The target is a ChsH2 C-terminal OB-fold domain-containing protein from Bryobacterales, or possibly one domain of it: MRSGVVYTETVVHLAPPAFAADAPYQVAIVTLEDGSRLTARIGGERVVIGDRVIETEPAADPPQFHKTL

The starting binder is a nanobody (VHH): QVQLVESGGGSVQAGGSLRLSCAASGYISSVIRFGWFRQAPGKEREGVAALPVQSDRTYYADSVKGRFTVSLDNAKNTVYLQMNSLKPEDTALYYCAASTLFSAEAHRAERYSYWGQGTQVTVSA

In silico complex, binder last:
């Protein structure tokens, strides 16, 4: 279960069919604890740059993260 | 980790109204969508309404469109289902549900991991 900090974010309005029920939703670039970066869908409430986030279980492809409590 | 508690069920005559509430607690920051389902005796559970957390694009079953309204109070972490113009065929056990999974369709029960205990709605002729 990976954690990190939101580096950038944007809103996806035209989603792939597999995710259509939840659009529009955020996608973010997350800087992980090891300094690497990945692109993830943001579940739950929307985030801003600098928010701490954690990977949603079960693991998804592409990854899904959400704001920590 | 997500707990859901429904309330507001009861008995009402046809044409009446009820408002159901669903209080969400626990690890709700991972929830991406709330849904209302219902199950009448001898029938399969059906999706009634759904509301994504990040958008106002709601889902309603055809049988309830124009009569039911789903809403979310973020400050209270409470989901509501306003049911107007109730009919005897609306009689069922109503469930609140929460999903952490992105989905093609909002009404599919298998995409919801957290469920309340249910609250009974009975509509008499």
């Amino acid at each position: 279960m990976r954690s990190g900090v939101v580096y950038t974010e944007t809103v996806v309005h035209l989603a792939p069919p597999a995710f259509a029920a939840d659009a529009p939703y955020q996608v973010a670039i997350v800087t992980l604890e090891d300094g690497s970066r990945l692109t993830a869908r943001i579940g739950g409430e929307r985030v801003v740059i600098g928010d701490r986030v954690i990977e949603t279980e079960p693991a998804a492809d592409p990854p899904q993260f959400h704001k920590t409590l | 980790q997500v707990q859901l508690v429904e309330s507001g069920g009861g008995s009402v005559q046809a044409g009446g109204s009820l408002r159901l509430s669903c209080a969400a607690s626990g690890y709700i920051s991972s929830v991406i969508r709330f849904g209302w389902f219902r199950q009448a005796p001898g029938k399969e559970r059906e999706g009634v309404a759904a509301l994504p957390v990040q958008s106002d694009r709601t889902y309603y079953a055809d049988s309830v469109k124009g009569r039911f309204t789903v809403s979310l109070d973020n400050a209270k972490n409470t989901v509501y289902l306003q049911m107007n113009s109730l009919k005897p065929e609306d009689t069922a056990l109503y469930y609140c549900a929460a999903s952490t999974l992105f989905s093609a369709e909002a009404h599919r029960a298998e995409r919801y991991s957290y469920w309340g205990q249910g609250t009974q709605v009975t509509v008499s002729a």

The site on the target combines a loop from Pro17 to Pro24, another from Gly43 to Arg46, and nearby strand residues including Tyr25, Arg41, Gln64 and His66. The nanobody meets it with all three binding loops, CDR1, CDR2 and CDR3. Residues are numbered sequentially along each chain, with no antibody scheme.

Every structure and binding effect described here is computed, and none has been measured. Each trial mutates the working design, the best binder so far, and is judged against it.

In trial 1, Ser30→Thr + Arg33→Gly is predicted to impair binding severely. In CDR1, Ser30 rests against target His66 and Arg33 forms a salt bridge with target Asp22. The variant has no reliable pose. Glycine cannot pair with a carboxylate, so the missing bridge is a plausible cause, though the two mutations are not separated.

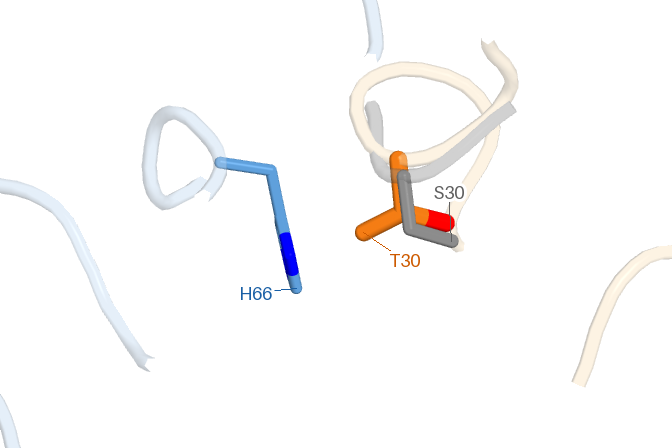
Ser30→Thr is overlaid on the earlier pose near target His66, with the old side chain gray, the new one orange and the target blue. Dashes in these pictures mark polar contacts in a single prediction; the text counts only contacts that most of the models share.

In trial 2, Thr100→Arg leaves the binder's predicted hold on the target tighter. Thr100, in CDR3, hydrogen-bonds through its backbone to target Gln64. Arginine keeps that bond, lies against target Thr56 and forms a salt bridge with target Glu57. Its length and positive charge probably let it use surface that threonine cannot reach. This variant becomes the working design.

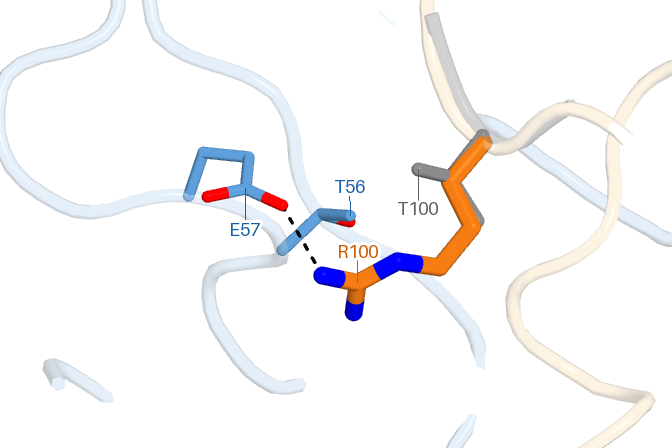
Thr100→Arg is shown with target Thr56 and Glu57.

Trial 3 brings Pro52→Glu, and the modeled binder now binds far less readily. Pro52, in CDR2, sits against target Asp22. Glutamate gives no dependable pose, likely because it puts one negative charge beside another.

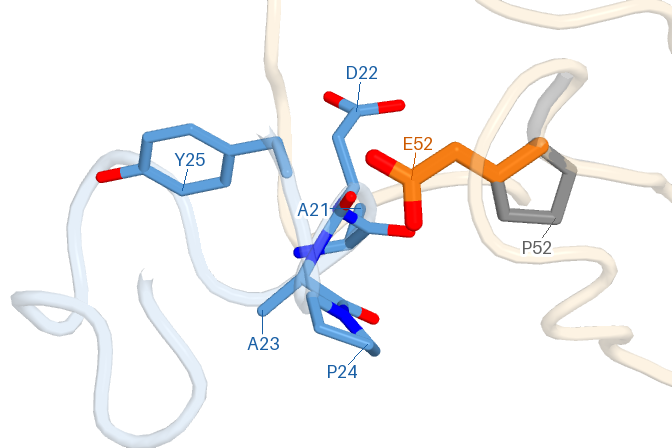
Pro52→Glu is overlaid on the earlier pose beside target Ala21 through Tyr25.

In trial 4, Ile32→Lys + Glu105→Lys + Ala106→Ser seems highly unfavorable to predicted binding. Ile32, in CDR1, lies against target Gly43, while the two CDR3 residues only graze target Ala21. No convincing complex emerges. A charged lysine may sit poorly where isoleucine covers the target's backbone, but any of the mutations could contribute.

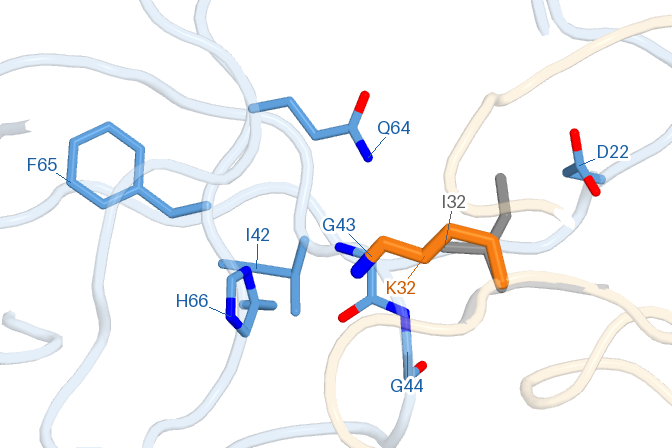
Ile32→Lys is overlaid on the earlier pose near target Asp22, Gly43 and His66.

Trial 5 models Phe102→Glu, which appears to weaken binding drastically. This CDR3 ring nestles among target Phe19, Asp22, Tyr25, Arg41, Ile42, Gly43 and Gln64. With glutamate, the binder finds no settled position. Even with target Arg41 nearby, a carboxylate is presumably a poor substitute for a broad nonpolar face in such an enclosed spot.

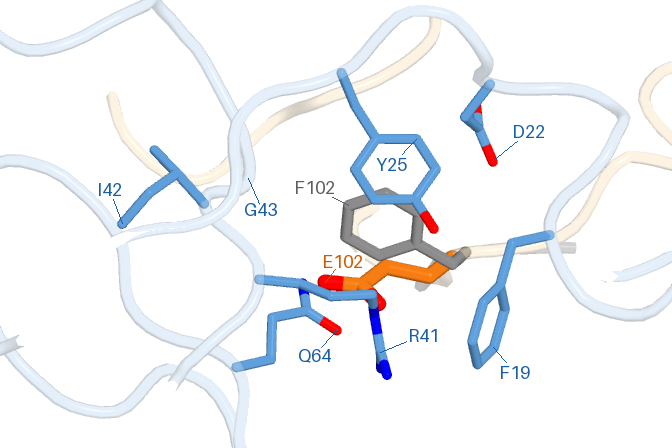
Phe102→Glu is overlaid on the earlier pose among target Phe19, Asp22, Tyr25 and Arg41.

Should trial 6's Ile32→Leu + Gln54→Phe be adopted, the target is expected to be held much more weakly. Gln54, in CDR2, lies against target Tyr25 and Arg46 and hydrogen-bonds to the backbone of target Gln26, Ile42 and Gly44. Phenylalanine has no amide to make those bonds, which may explain why no credible pose remains. Leucine could also disturb the fit of position 32 against target Gly43.

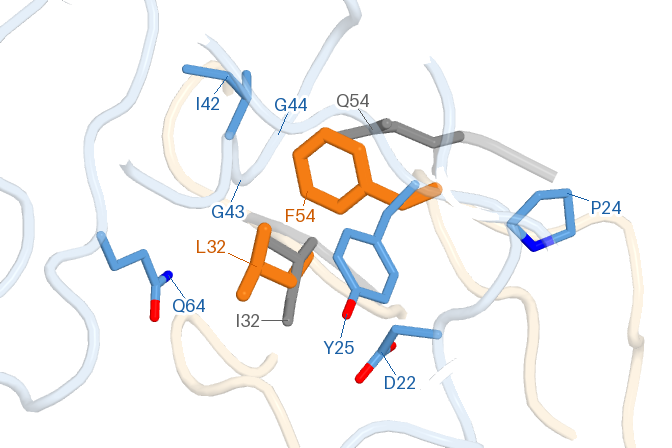
Ile32→Leu + Gln54→Phe is overlaid on the earlier pose near target Tyr25, Ile42, Gly43 and Gly44.

In trial 7, Gln54→Arg is predicted to impair binding heavily. The pose becomes uncertain, and here a single mutation is responsible. Glutamine's amide both donates and accepts hydrogen bonds, whereas arginine's side chain only donates, is longer, and brings positive charge near target Arg46. The target's backbone seems to require a closely matched partner.

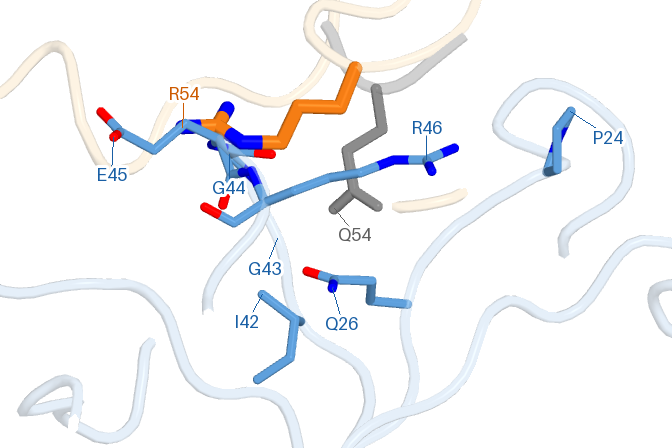
Gln54→Arg is overlaid on the earlier pose near target Gln26, Ile42, Gly44 and Arg46.

In trial 8, Phe102→Tyr leaves the computed hold much looser. The mutation adds only a hydroxyl to the ring lodged among target Phe19, Tyr25 and Arg41, yet no trustworthy pose results. The pocket may lack either room or a hydrogen-bonding partner for that group.

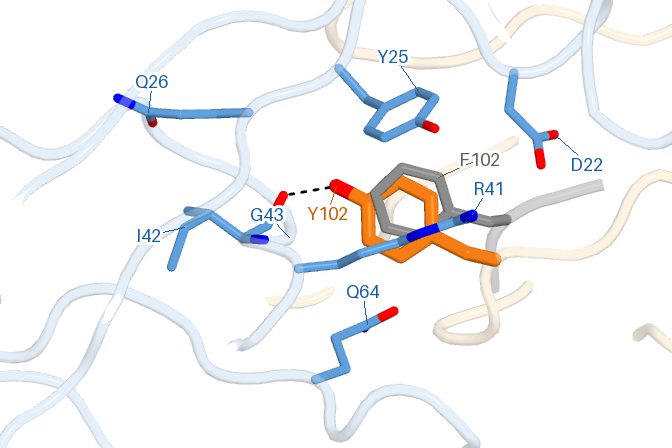
Phe102→Tyr is shown among target Asp22, Tyr25, Arg41 and Gln64.

With Leu101→Asn in trial 9, the binder is predicted to bind about as before. Leu101, in CDR3, only brushes target Asp22 and Glu57, and asparagine brushes just Asp22, so this side chain probably contributes little. Neighboring Arg100 trades its salt bridge with target Glu57 for a hydrogen bond to that residue's backbone. The working design keeps leucine.

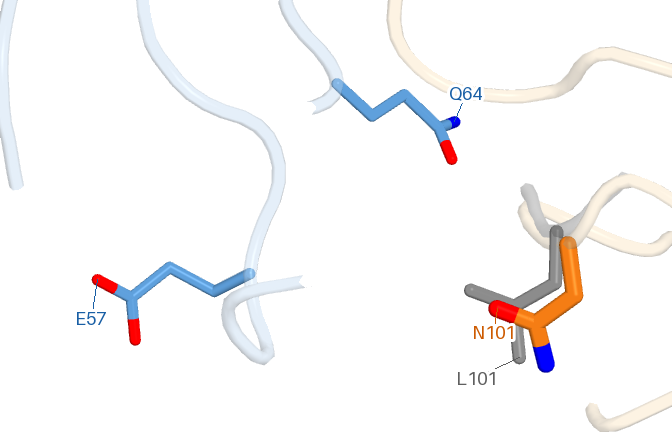
Leu101→Asn is shown with target Glu57 and Gln64.

In trial 10, Ser103→Arg seems strongly unfavorable to modeled binding. The backbone of this CDR3 serine hydrogen-bonds to target Asp22 and to the backbone of target Ala20 and Ala21. Arginine could in principle do the same, so the contacts alone do not explain the loss of a reliable pose. Its bulk may keep the two loops apart.

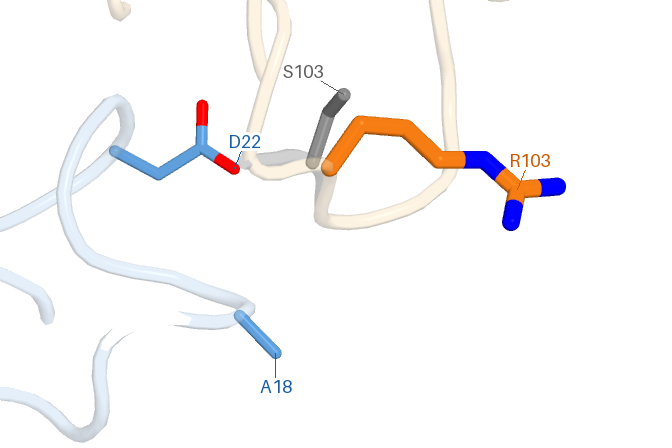
Ser103→Arg is shown with target Ala18 and Asp22.

What trial 11 models is Ala104→Leu, and it appears to damage binding badly. Ala104, next along CDR3, touches target Ala18, and their backbones share a hydrogen bond. Leucine yields no clear binding arrangement, probably because so close an approach leaves space for little more than a methyl group.

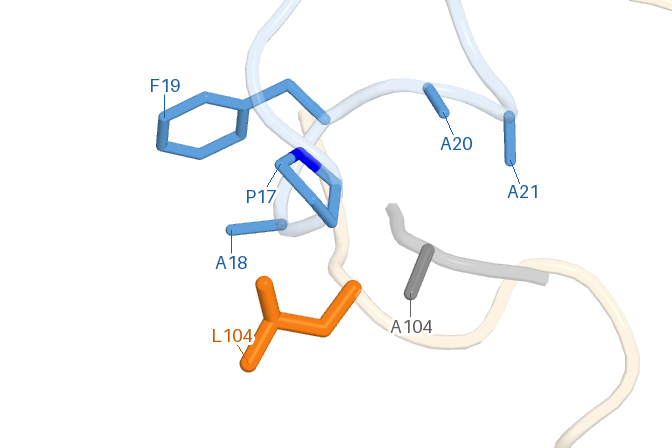
Ala104→Leu is shown beside target Pro17 through Ala21.

Should trial 12's Pro52→Asn + Tyr59→Gln be adopted, the target is predicted to be held more tightly. Asn52 hydrogen-bonds to target Asp22, which proline only touched. Gln59, also in CDR2, bonds to the backbone of target Ala21, where tyrosine had no stable contact. The binder's Arg57 gains bonds to the backbone of target Ala20 and Ala21.

In exchange, Val53 loses contact with target Gly44, Phe102 with target Ile42, and Gln54 loses its backbone bond to target Arg46. Neutral amides seem well suited to the target's acidic side chain and exposed backbone here, although neither mutation can be credited alone. Both enter the working design.

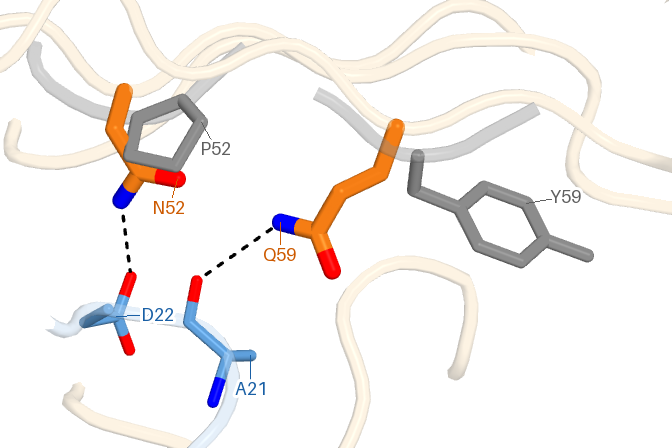
Pro52→Asn + Tyr59→Gln is shown with target Ala21 and Asp22.

In trial 13, Leu101→Val appears to have essentially no effect on predicted binding. Both side chains merely skim target Asp22, which supports the view that this position is peripheral. The working design is unchanged.

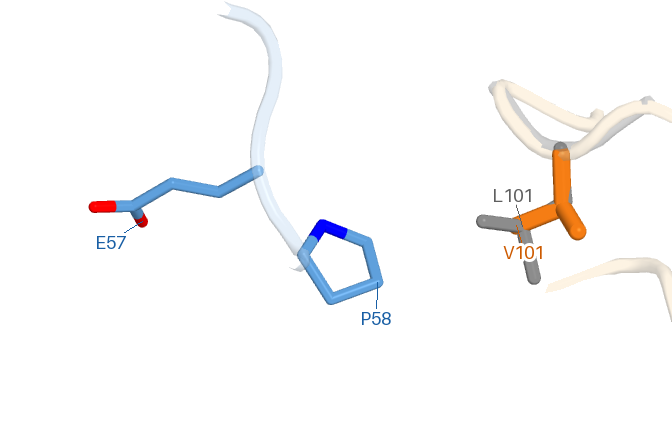
Leu101→Val is shown with target Glu57 and Pro58.

In trial 14, Ile32→Leu + Asn52→Gln + Gln54→Asn leaves the predicted hold far looser. These positions supply the contact with target Gly43, the bond to target Asp22 and the bonds to the target's backbone at Gln26, Ile42 and Gly44. The variant cannot be placed with confidence. Each swap preserves chemistry but alters shape or reach, suggesting that geometry matters at one or more of them.

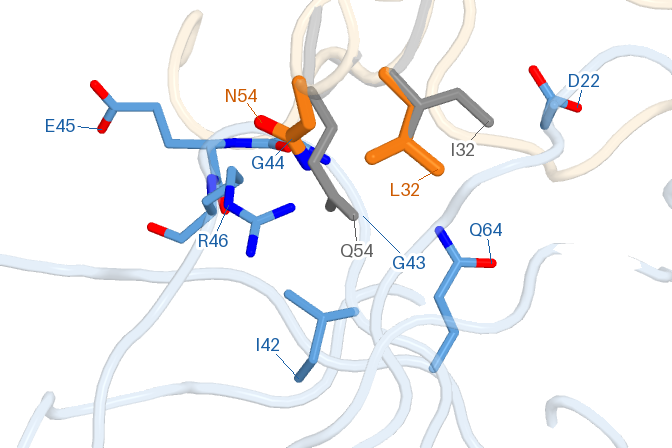
Ile32→Leu and Gln54→Asn are overlaid on the earlier pose near target Asp22, Ile42, Gly44 and Arg46.

Trial 15 introduces Ser29→Lys + Ser55→Lys, and the binder is now computed to bind much less readily. Ser29, in CDR1, lightly touches target Gly43 to Glu45, His66 and Lys67, while Ser55, in CDR2, sits against target Pro24. No dependable pose survives. Repulsion from target Lys67 or crowding at target Pro24 could be responsible.

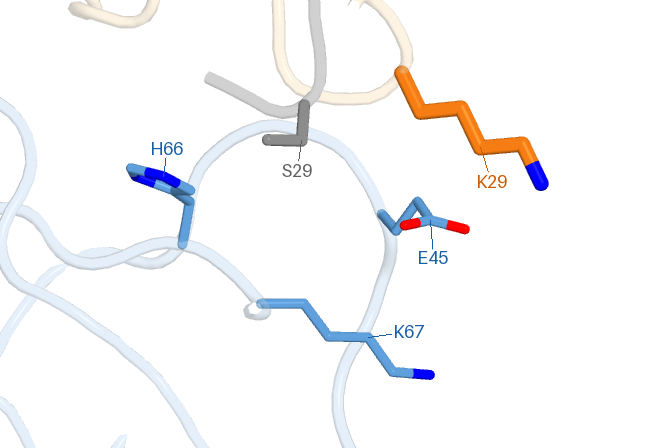
Ser29→Lys is shown with target Glu45, His66 and Lys67.

In trial 16, Ser29→Tyr + Leu101→Val + His107→Phe seems favorable to predicted binding. Tyr29 replaces serine's glancing contacts by lying against target Thr68. Val101 only grazes target Asp22 and Gln64, and CDR3 position 107 makes no lasting contact before or after. Since Val101 alone was neutral, the tyrosine's added surface is the likeliest explanation, but an indirect effect of Phe107 remains possible. All three join the working design.

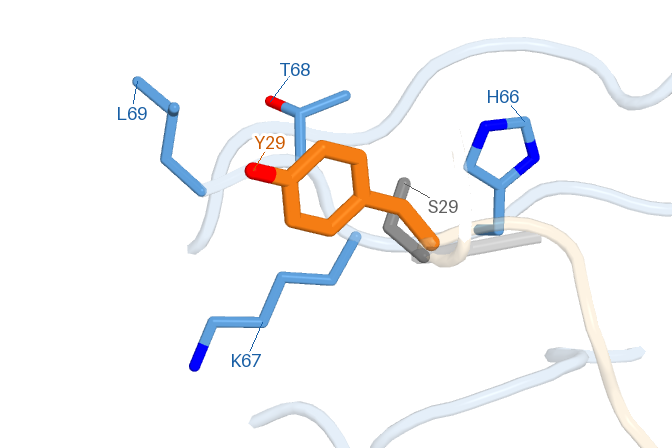
Ser29→Tyr is shown beside target His66 through Leu69.

Trial 17 models Asn52→Val + Gln54→Tyr, which appears to reduce binding sharply. Val52 touches target Asp22 without a hydrogen bond. Tyr54 spreads over target Val11, Pro24, Tyr25, Gln26 and Arg46 but makes none of glutamine's bonds to the backbone. Ile32 and Phe102 gain contacts with the target's glycines, while Ser30 leaves target His66 and Arg57 loses its bond to target Ala21. Extra packing apparently cannot repay the missing hydrogen bonds.

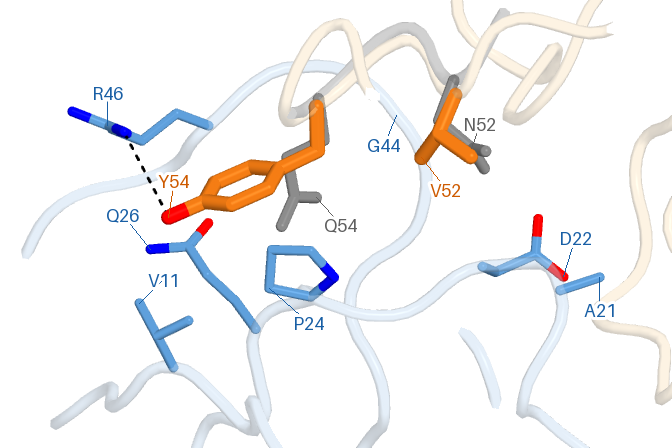
Asn52→Val + Gln54→Tyr is shown with target Val11, Asp22, Pro24, Gln26 and Arg46.

Should trial 18's Gln54→Tyr + Phe102→Tyr be adopted, the target is expected to be held far more weakly. The variant loses both the amide that bonds to the target's backbone and the plain ring beside target Phe19 and Tyr25, and has no reliable pose. This agrees with the earlier trials containing either tyrosine.

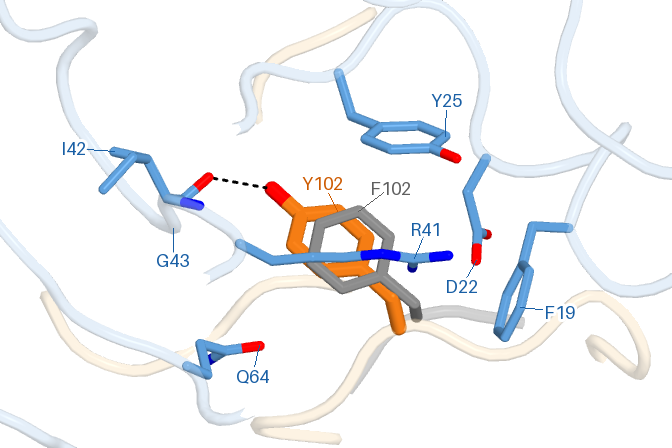
Phe102→Tyr is shown among target Phe19, Asp22, Tyr25 and Arg41.

In trial 19, Phe102→Pro + Ser103→Asp is predicted to impair binding greatly. Asp103 keeps serine's backbone bonds, but Pro102 touches only target Phe19, Asp22 and Arg41, giving up Tyr25 and Gln64. Tyr29 gains contact with target His66 and Arg100 with target Pro58, while Ser30, Ile32 and Gln54 lose packing. An underfilled pocket is a likely cause, though the new negative charge near target Asp22 may add to it.

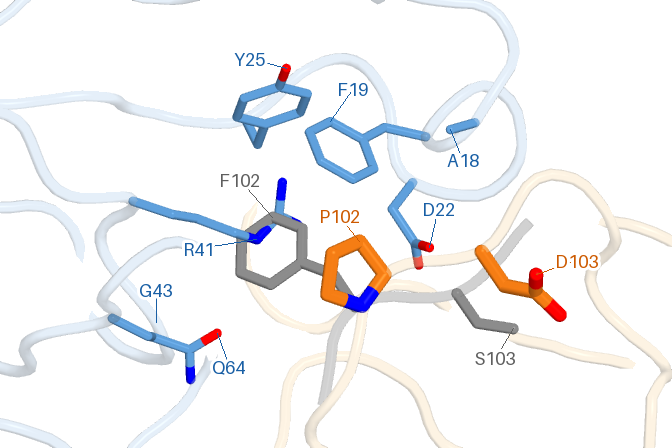
Phe102→Pro + Ser103→Asp is shown with target Phe19, Asp22, Tyr25, Arg41 and Gln64.

The best design overall comes from trial 16 and carries Ser29→Tyr + Pro52→Asn + Tyr59→Gln + Thr100→Arg + Leu101→Val + His107→Phe. It has a confidently modeled interface and is predicted to bind far better than the starting nanobody.

Its sequence is: QVQLVESGGGSVQAGGSLRLSCAASGYIYSVIRFGWFRQAPGKEREGVAALNVQSDRTQYADSVKGRFTVSLDNAKNTVYLQMNSLKPEDTALYYCAASRVFSAEAFRAERYSYWGQGTQVTVSA

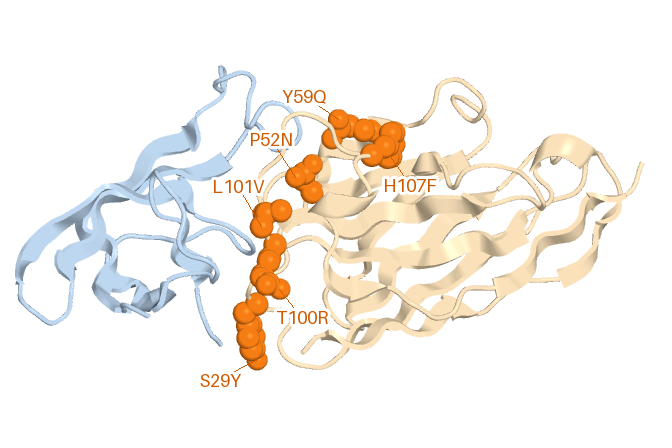
The whole final complex is shown with the target pale blue, the binder pale orange and the side chains that differ from the start as orange spheres.

For this target, the predictions favor a binder that keeps phenylalanine at 102, filling the pocket around target Phe19, Tyr25 and Arg41, and glutamine at 54, bonding to the backbone of target Gln26, Ile42 and Gly44. They favor small residues at 103 and 104, where the backbones meet, and arginine at 100, which in the final model bonds to the backbone of target Glu57.

With less certainty, because these positions were changed in groups, they favor Arg33 and Asn52 facing target Asp22, Gln59 beside target Ala21, Ile32 against target Gly43 and Tyr29 against target Thr68. Position 101 tolerates leucine, valine or asparagine. The predictions argue against an acidic residue at 52, added bulk at 103 or 104, and even conservative replacement of Phe102 or any swap that sacrifices the hydrogen bonds of Gln54.